Tuning an antibody Fv against a Sinomonas Hpt domain

The surface covered by this Fv took in the target's N-terminal loop, the helices just after it, and the C-terminal helix with its short tail. The target was an Hpt domain-containing protein from Sinomonas, possibly just one domain of it.

Target: MTGVLPIIELGRLEALARDLDSWDDVLDFAGKFLQLLPARLGAITAALQKDDQEAAHIALVSLAASSGAVGALQLEHDARLADQEVRAGRMGEARGWSPGLRDDAVKLKAALEALLRPF

Starting Fv: VH: QVQLVQSGGEVKKPGASVKVSCKASGYTFTSLIISWVRQAPGQGLEWMGWIIVGLRIKKYAQKVQGRVSMTIDTHTSTANMELRSLRSDDTAVYYCAKTEDFSTGDGLNFVIDVWGQGTTVTVSS VL: DVVMTQSPLSLPVTLGQPASISCRSSQSLVDSNGNTYLSWFQQRPGQSPRRLIYKGSNRASGVPDRFSGSGSGTDFTLKISRVEAEDVGVYYCMQSADFLLTFGGGTKVEIK

Predicted complex (target, then binder):
């Protein structure tokens, strides 16, 4: 169900800022998350193409957790659904998630960059 | 039920700066998004920018970019807007407003909701 | 930049009669899933603005059901089904796409 969840849930970032007692550290973390995102998606795609169930699972769980931490709820949700397919051994269905995960990432990058630019 | 109470009116000379304060109550302050909007006498509403209180993320309208600063004081639950290098055409009522986040996976959407009472700033020589 | 145009600039109305205010945007404010990035505000004389309609057609809390919002694409309408004396004031549309906010120029509603 693409587009149902927020691209960015500000409440997650705000909670993290309270936990770390620093909004600057949260914004830096979000920026670094975006910098690593292409490589993470590349690793997921490669693992799925090789039918490497264990590598795909680890990479998808890691993406879901990191996405949740920065409030990227749509990406977190879709990564967990893709992982359900991997855990069930339905690797063909899991490969079908790669385009959607890339679309989520494109939308997230655009939204977060628009949010962080002062003008 | 959020309430926004603004600082009192100000008279300034051209070239000076003004700081308008907006004290919030009835809501968790660090969960607010505050917009600033001004209205010159007899004119329409002009959006100046917003600030996400808990993250200090700011967006300024291009027309005032470079002259405006939006800041937060969490100890007093107060959002501040400073406008520098004042000109006579900056004479206006300045409003702060609580802004809701209606963004979805399909699009970004910040919508103004509750408004403060306004602060009149008069810039005259 | 999104340009918001309201018409008419001034709208004299008769008590008890309907009134319509038009707002047009330079680009679509409705996405392919029906999300609408348009709101309406009322400013009574001497008062702060208040929100009437958000997301195109949703009435804000405490707003009478004689107010309704409609439209799609680039054309939007605020209707007052039966004008009352307290409806005097200036009405503004506002677009809110992509974190940027733009108000229309306003429509002044006056009783004849």
């Amino acid at each position: 169900m693409t587009g149902v969840l927020p691209i960015i849930e500000l409440g997650r970032l705000e909670a993290l800022a309270r936990d770390l007692d620093s909004w600057d550290d949260v914004l830096d973390f979000a920026g670094k998350f975006l910098q690593l995102l292409p490589a993470r998606l590349g690793a997921i795609t490669a693992a799925l193409q090789k039918d490497d169930q264990e590598a795909a699972h680890i990479a998808l769980v890691s993406l879901a957790a990191s996405s949740g931490a920065v409030g990227a709820l749509q990406l977190e949700h879709d990564a967990r659904l893709a992982d359900q397919e991997v855990r069930a051994g339905r690797m063909g269905e899991a490969r079908g998630w790669s385009p959607g995960l890339r679309d989520d990432a494109v939308k997230l990058k655009a939204a977060l960059e628009a949010l962080l630019r002062p003008f | 039920q959020v309430q926004l109470v603004q600082s009192g009116g100000e008279v300034k000379k051209p070239g000076a700066s003004v700081k308008v304060s907006c004290k919030a109550s009835g809501y968790t302050f660090t969960s607010l998004i505050i917009s600033w909007v001004r209205q010159a006498p007899g004119q329409g509403l002009e959006w100046m920018g917003w600030i996400i209180v808990g993250l200090r993320i700011k967006k300024y309208a291009q027309k005032v970019q470079g002259r405006v600063s939006m800041t937060i004081d969490t100890h007093t639950s107060t959002a501040n807007m400073e406008l520098r290098s004042l000109r006579s055409d900056d004479t206006a009522v300045y409003y702060c407003a609580k802004t809701e986040d209606f963004s979805t996976g399909d699009g970004l959407n910040f919508v103004i909701d509750v408004w403060g009472q306004g602060t009149t700033v008069t810039v005259s020589s | 930049d999104v340009v918001m145009t309201q018409s008419p600039l001034s709208l004299p109305v008769t008590l008890g009669q309907p009134a319509s205010i038009s707002c047009r945007s330079s680009q679509s404010l409705v996405d392919s899933n029906g999300n609408t990035y348009l709101s309406w505000f009322q400013q009574r004389p001497g008062q702060s603005p208040r929100r009437l309609i958000y997301k195109g057609s949703n009435r804000a809390s405490g707003v009478p059901d004689r107010f309704s919002g409609s439209g799609s694409g680039t054309d939007f309408t605020l209707k007052i089904s039966r004008v009352e004396a307290e409806d005097v004031g200036v009405y503004y549309c506002m677009q809110s796409a992509d974190f940027l906010l733009t108000f229309g120029g306003g429509t002044k509603v006056e009783i004849k």

The structures and binding effects here were all computed, so they are plausible guesses rather than measurements. H: and L: mark the binder's heavy and light chains, numbered sequentially along each, and unprefixed residues belong to the target. The baseline means the best design up to that point.

Initially, CDR-H2 lay across the early helices and reached the tail, CDR-H3 ran beside the N-terminal loop, and CDR-L3 rested on the C-terminal helix.

Step 1 combined H:G54S and H:L55Y in CDR-H2, and the mutant was predicted to bind far less avidly than the baseline. H:G54 had grazed E14, A17 and W23, while H:L55 had packed against L13 and E14. The variant had no reliable placement on the target. Both replacements added bulk beside a helix, so crowding was a possible cause.

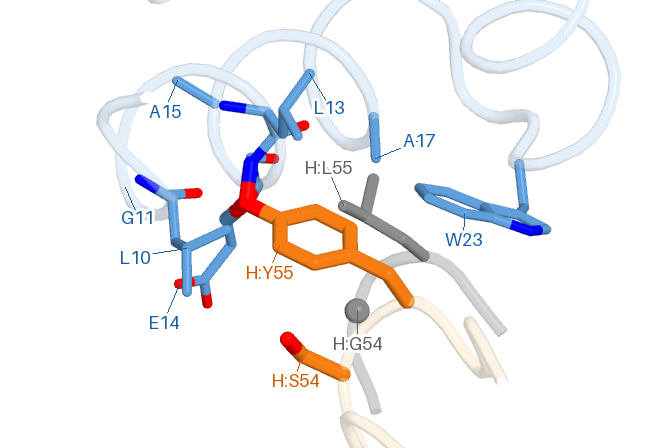
H:G54S and H:L55Y near L13, E14 and W23, with old side chains gray, new ones orange and target residues blue. Dashes in these pictures mark polar contacts in a single prediction; the description keeps to bonds found in a majority of the models.

Once step 2 introduced H:K59M, H:T104N and L:F99M, the Fv became a much weaker binder in the prediction. H:K59 had hydrogen-bonded to the backbone of A114 and R117 and leaned on F119. H:T104 had only brushed the N-terminal loop, and L:F99 had covered A114 and L115. No trustworthy complex emerged, but methionine cannot donate lysine's side-chain hydrogen bonds, which may have mattered.

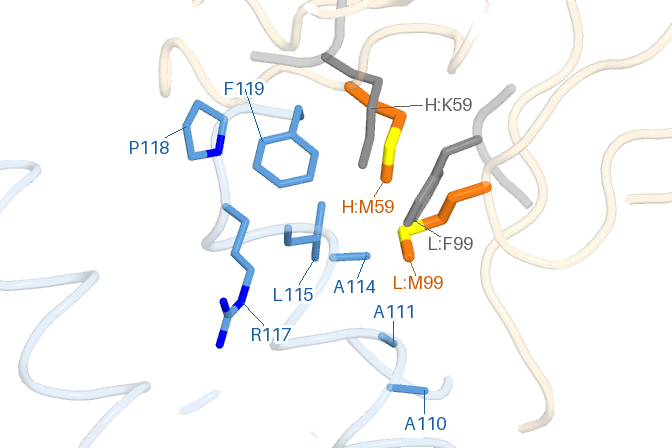
H:K59M and L:F99M beside A114, L115, R117 and F119.

With H:T104D, H:G105P and H:D106N made in step 3, the Fv was expected to bind far worse. In this stretch of CDR-H3, H:G105 had formed backbone hydrogen bonds with G3 and L5, and H:D106 had touched G3. Proline has no backbone NH and restricts a loop's shape, but with adjacent residues changing together and the binding mode unresolved, it could not be singled out.

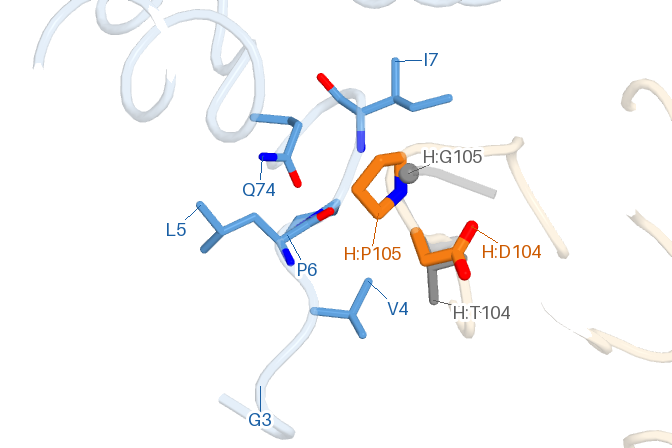
H:T104D and H:G105P along the target loop from G3 to I7.

In step 4, H:L55Y, H:T104A and H:G105F seemed to hurt predicted binding badly. They put aromatic rings in place of the leucine on L13 and E14 and the glycine beside G3 and L5, and trimmed a peripheral threonine. The Fv's position was again uncertain, leaving either ring a suspect.

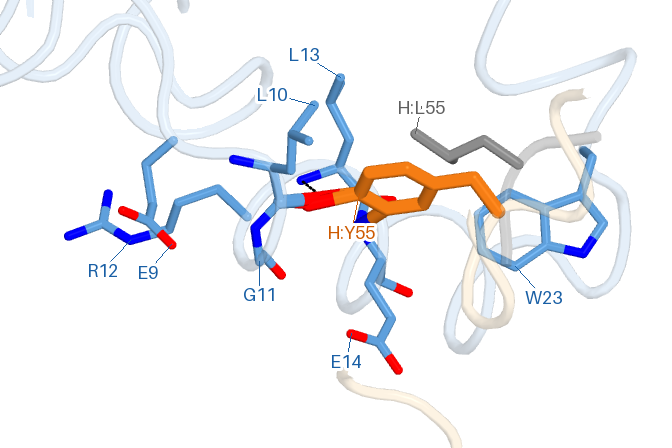
H:L55Y near L10, L13, E14 and W23.

The step 5 mutant, H:S31K with H:K59D, was expected to bind much less avidly. H:S31 in CDR-H1 had scarcely reached E14, and lysine might have complemented that acid. Aspartate at H:59, however, faced a helix end, where backbone carbonyls generally favor donors and positive charge. That mismatch was my guess, since no dependable pose was available.

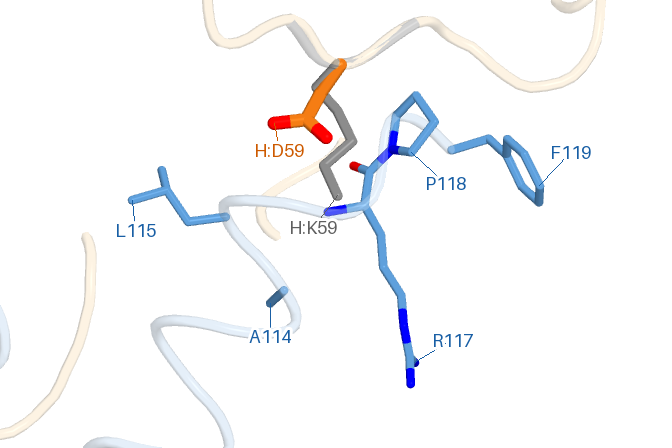
H:K59D, overlaid on the earlier design's pose, beside A114, R117 and F119.

Once H:K59R and H:L108F went in at step 6, the modelled Fv became a weaker binder, with no convincing placement. Arginine kept the charge near A114 and R117 but changed the donor geometry. Phenylalanine enlarged the CDR-H3 side chain that had rested on A111. Either could have spoiled the fit.

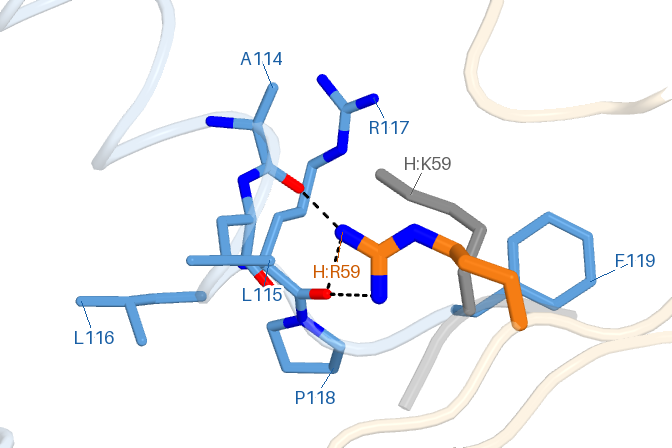
H:K59R next to the target's tail, from A114 to F119.

If H:G54Y, H:T104L and H:D106S were made, as in step 7, the prediction was for far worse binding. The original residues had made modest contacts, H:G54 near E14 and the others along the N-terminal loop. Those did not explain so large a loss, and the variant's own contacts could not be established.

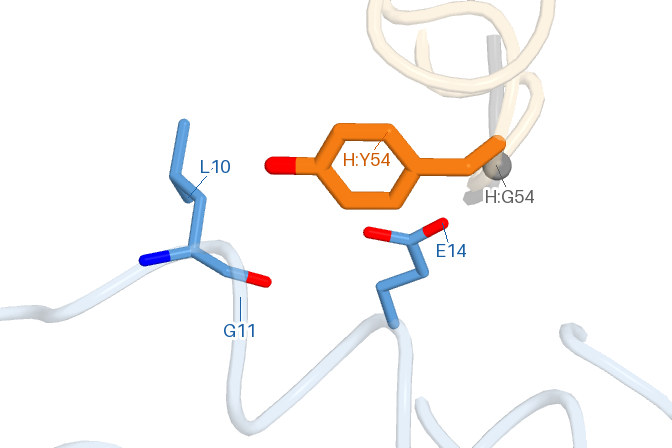
H:G54Y near L10, G11 and E14.

Step 8 paired H:G105L with H:L108W, which seemed to hurt computed binding. H:L105 packed against Q74 and K107 in place of glycine's backbone bonds to G3 and L5. H:W108 spread from A111 onto I7, I8 and L115, and hydrogen-bonded to the A111 backbone. Meanwhile H:I57 left L27, H:Q65 left F119, and W23 traded H:R56 for H:L55 and H:I57. The extra bulk may have shifted the Fv instead of simply filling a gap.

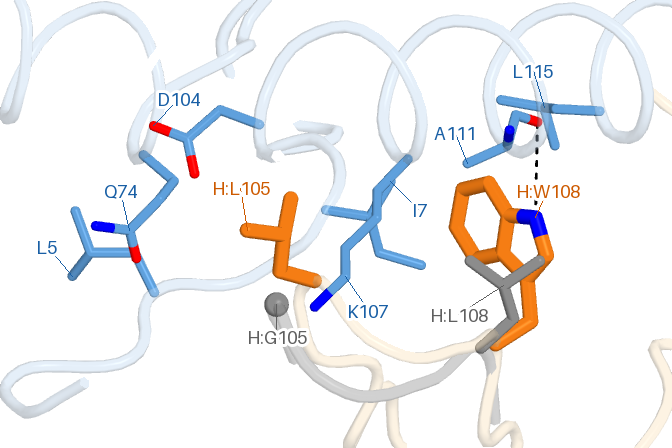
H:G105L and H:L108W among I7, Q74, K107, A111 and L115.

The step 9 mutant, with H:G54P, H:S103K and L:F99L, was predicted to bind about as well as the baseline. H:P54 now packed on E14. H:K103 lay against P6, which serine had hardly touched, and formed a salt bridge with E9. L:L99 still covered A114 and L115, suggesting that an aromatic ring was optional there. Other contacts came and went, including the loss of H:I52 on L10 and H:R56 on W23, so gains and losses perhaps cancelled. The starting Fv remained the baseline.

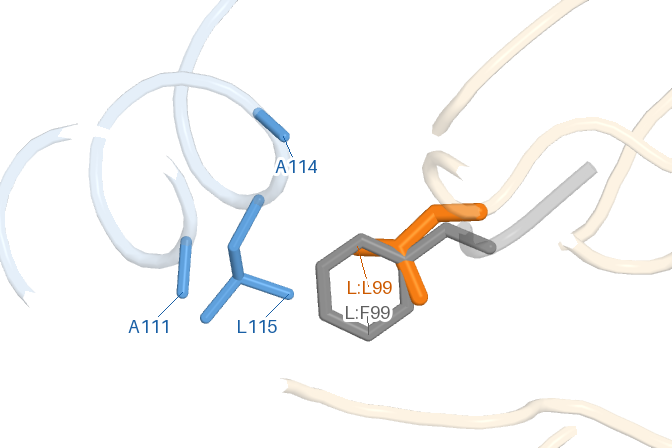
L:F99L against A111, A114 and L115.

Once step 10 introduced H:S31R, H:G105P and L:F99Y, the Fv became a tighter binder in the model. H:R31 made a salt bridge with E14, which serine had only skimmed. H:P105 exchanged glycine's backbone bonds for packing on V4, and L:Y99 stayed on A114 and L115. The new charge pair was an appealing explanation, though nothing isolated it. Proline, also present in step 3, evidently suited this combination. All three replacements entered the baseline.

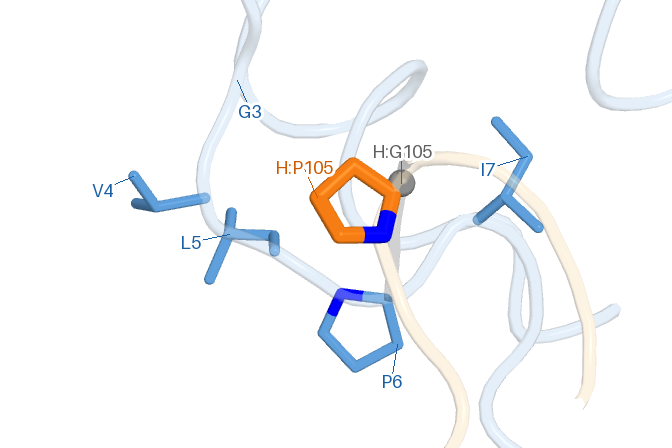
H:G105P beside G3, V4 and L5.

With H:R31S, H:T99V and H:D106S made in step 11, the Fv was expected to bind far worse. The serines removed the salt bridge to E14 and another that H:D106 made with K107 in the new baseline. H:T99 had no consistent target contact. The lost charge pairs or a disturbed CDR-H3 base could have been responsible, but no credible pose was found to distinguish them.

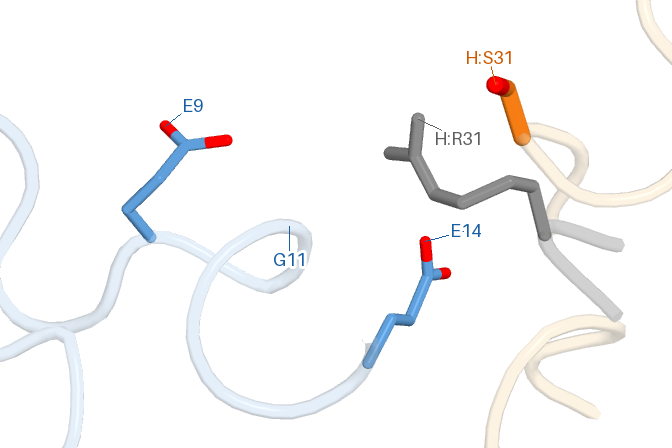
H:R31S near E9, G11 and E14.

In step 12, H:D106S with L:L101F seemed to help predicted binding. Serine gave up the K107 salt bridge and only grazed I7 and A111, while L:101 had no persistent target contact before or after. Nearby, H:S103 gained packing on P6 and a hydrogen bond to E9, and H:L108 reached I8. CDR-H3 may have settled better along the target's loop. Both replacements were kept, and the gain suggested that losing the K107 bridge had not alone caused the drop in step 11.

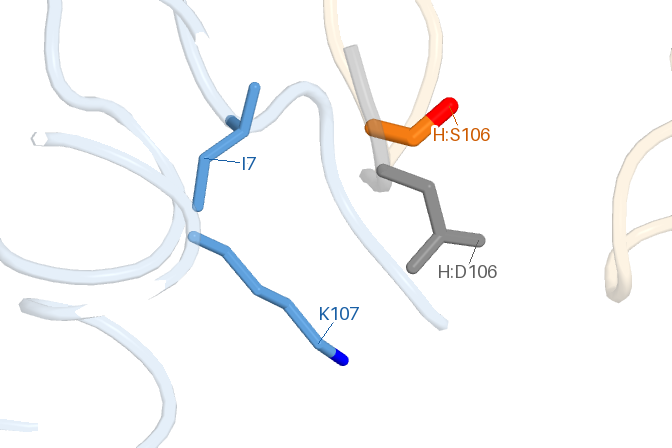
H:D106S near I7 and K107.

The step 13 mutant, carrying H:T99V, H:S106D and H:V111A, was predicted to bind much less avidly. Aspartate restored the K107 bridge, and H:P105 gained L5 and Q74. However, H:I57 lost L27, H:D101 lost L10, and H:K59 lost a hydrogen bond to the L115 backbone. Neither H:99 nor H:111 steadily touched the target in either form, so they may have acted by supporting CDR-H3. H:T99V had also appeared in step 11.

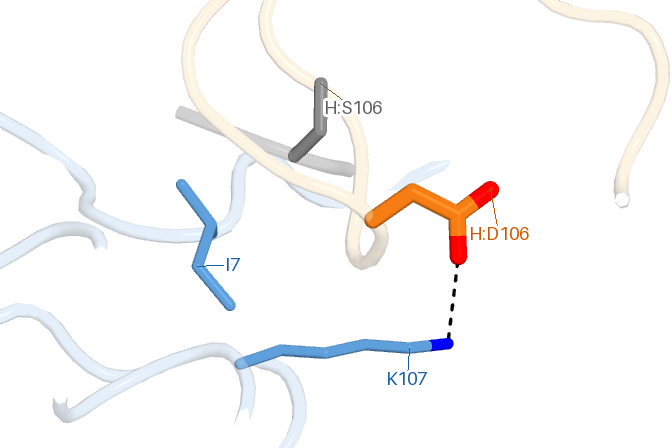
H:S106D with the target's I7 and K107.

Once H:L55F and H:S106G were introduced in step 14, the Fv became a far weaker binder by prediction. Phenylalanine kept leucine's contacts with L10, L13 and E14 and extended to A17, W23, V26 and L27. At the same time H:R56 lost W23, and H:I57 lost L27 and L115, as though the ring had displaced its neighbors. Glycine, like serine, only brushed I7 and A111, but may have loosened the loop.

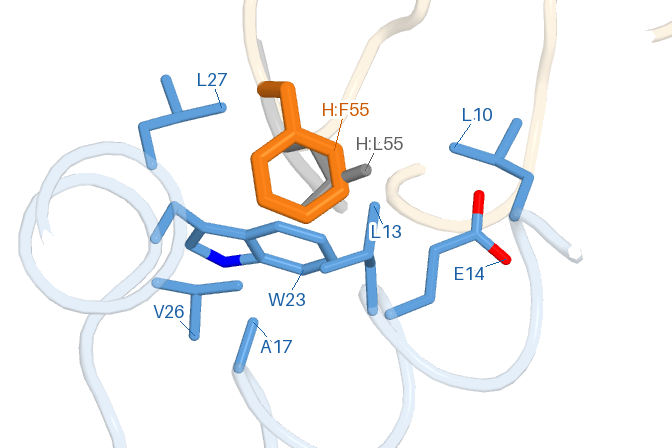
H:L55F among L13, A17, W23, V26 and L27.

If H:T30Y and H:S106V were made, as in step 15, binding was expected to be much worse. H:T30 in CDR-H1 had packed against R18, and H:S106 had lain lightly by I7 and A111. Both grew larger and more hydrophobic, but without a reliable complex the cause stayed unclear.

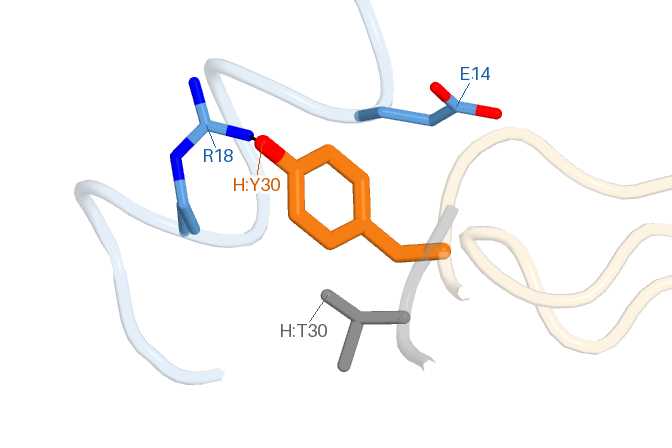
H:T30Y near E14 and R18.

Step 16 brought H:T30R, H:L55M and H:F110S, which seemed to hurt modelled binding severely. Arginine put a positive charge where threonine had touched R18, methionine replaced the branched leucine on L10, L13 and E14, and serine removed the ring on L115. The pose was uncertain, so charge repulsion and lost hydrophobic packing remained conjectures.

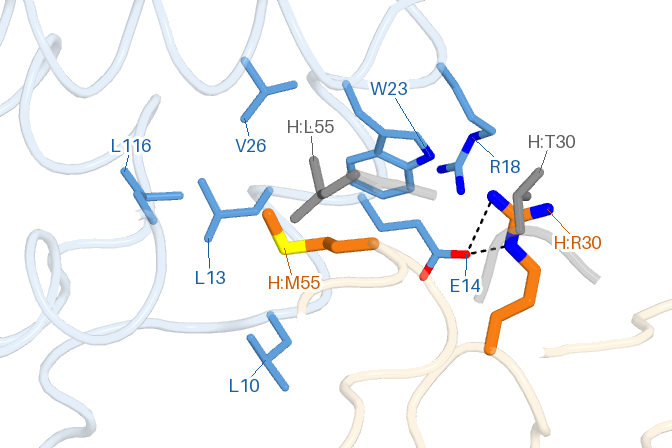
H:T30R and H:L55M near L13, E14, R18 and W23.

The step 17 mutant, with H:T104D, H:S106D and H:N109Q, was predicted to bind more avidly and became the baseline. H:D104 kept threonine's backbone hydrogen bond with I7, H:D106 regained the K107 bridge, and H:109 still had no lasting target contact. H:S103 added a hydrogen bond to the I7 backbone, and H:P105 reached L5 and Q74. This closer CDR-H3 fit perhaps outweighed H:I52 leaving L10 and H:K59 leaving F119 and the L115 backbone. Since H:S106D had also been in step 13, its value appeared to depend on its companions.

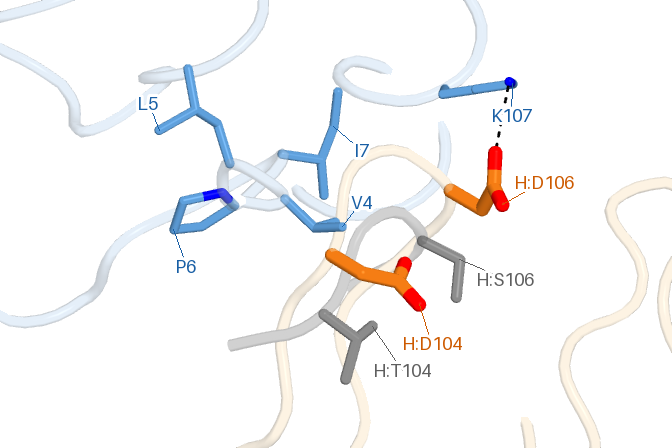
H:T104D and H:S106D beside P6, I7 and K107.

The step 17 design was the best overall, with a confidently modelled interface and much stronger predicted binding than the start. It carried H:S31R, H:T104D, H:G105P, H:N109Q, L:F99Y and L:L101F, with H:106 back at its original aspartate.

Final Fv: VH: QVQLVQSGGEVKKPGASVKVSCKASGYTFTRLIISWVRQAPGQGLEWMGWIIVGLRIKKYAQKVQGRVSMTIDTHTSTANMELRSLRSDDTAVYYCAKTEDFSDPDGLQFVIDVWGQGTTVTVSS VL: DVVMTQSPLSLPVTLGQPASISCRSSQSLVDSNGNTYLSWFQQRPGQSPRRLIYKGSNRASGVPDRFSGSGSGTDFTLKISRVEAEDVGVYYCMQSADYLFTFGGGTKVEIK

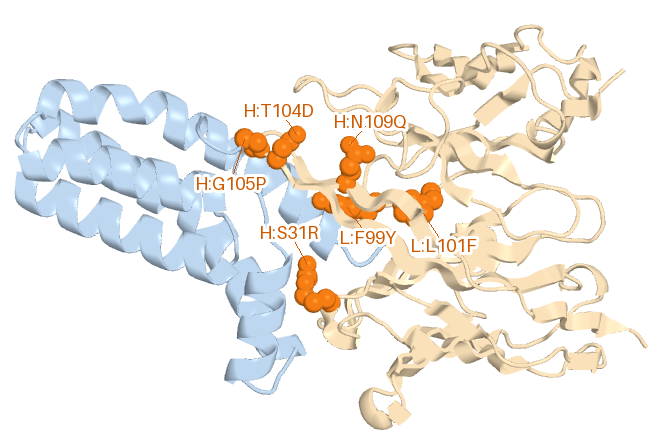
The final complex, with the target pale blue, the binder pale orange and side chains differing from the start as orange spheres.

For this target, the predictions favored a hydrophobic center flanked by polar anchors, though every step changed several residues and individual credit remained uncertain. The center used leucine at H:55 on L13 and E14, isoleucine at H:57 on L27, leucine at H:108 on I8 and L10, and H:W50, H:I52 and H:F110 around L115. L:99 accepted leucine, phenylalanine or tyrosine over A114 and L115, with tyrosine also hydrogen-bonding to the A111 backbone in the final model.

At the edges, the predictions favored arginine at H:31 facing E9 and E14, H:R56 against W23, and lysine at H:59 donating to the A114 and R117 backbone. The N-terminal loop suited a CDR-H3 that hydrogen-bonded to its backbone through H:S103 and H:D104 and packed against it through H:P105. Aspartate or serine could serve at H:106, depending on context.

The predictions argued against aromatic rings at H:55 or H:108, replacing H:K59 or H:T30, shrinking H:F110, and H:T99V at the base of CDR-H3, all of which appeared only in combinations expected to bind worse. A larger side chain or an extra salt bridge was no guarantee of better predicted binding when neighboring contacts were lost.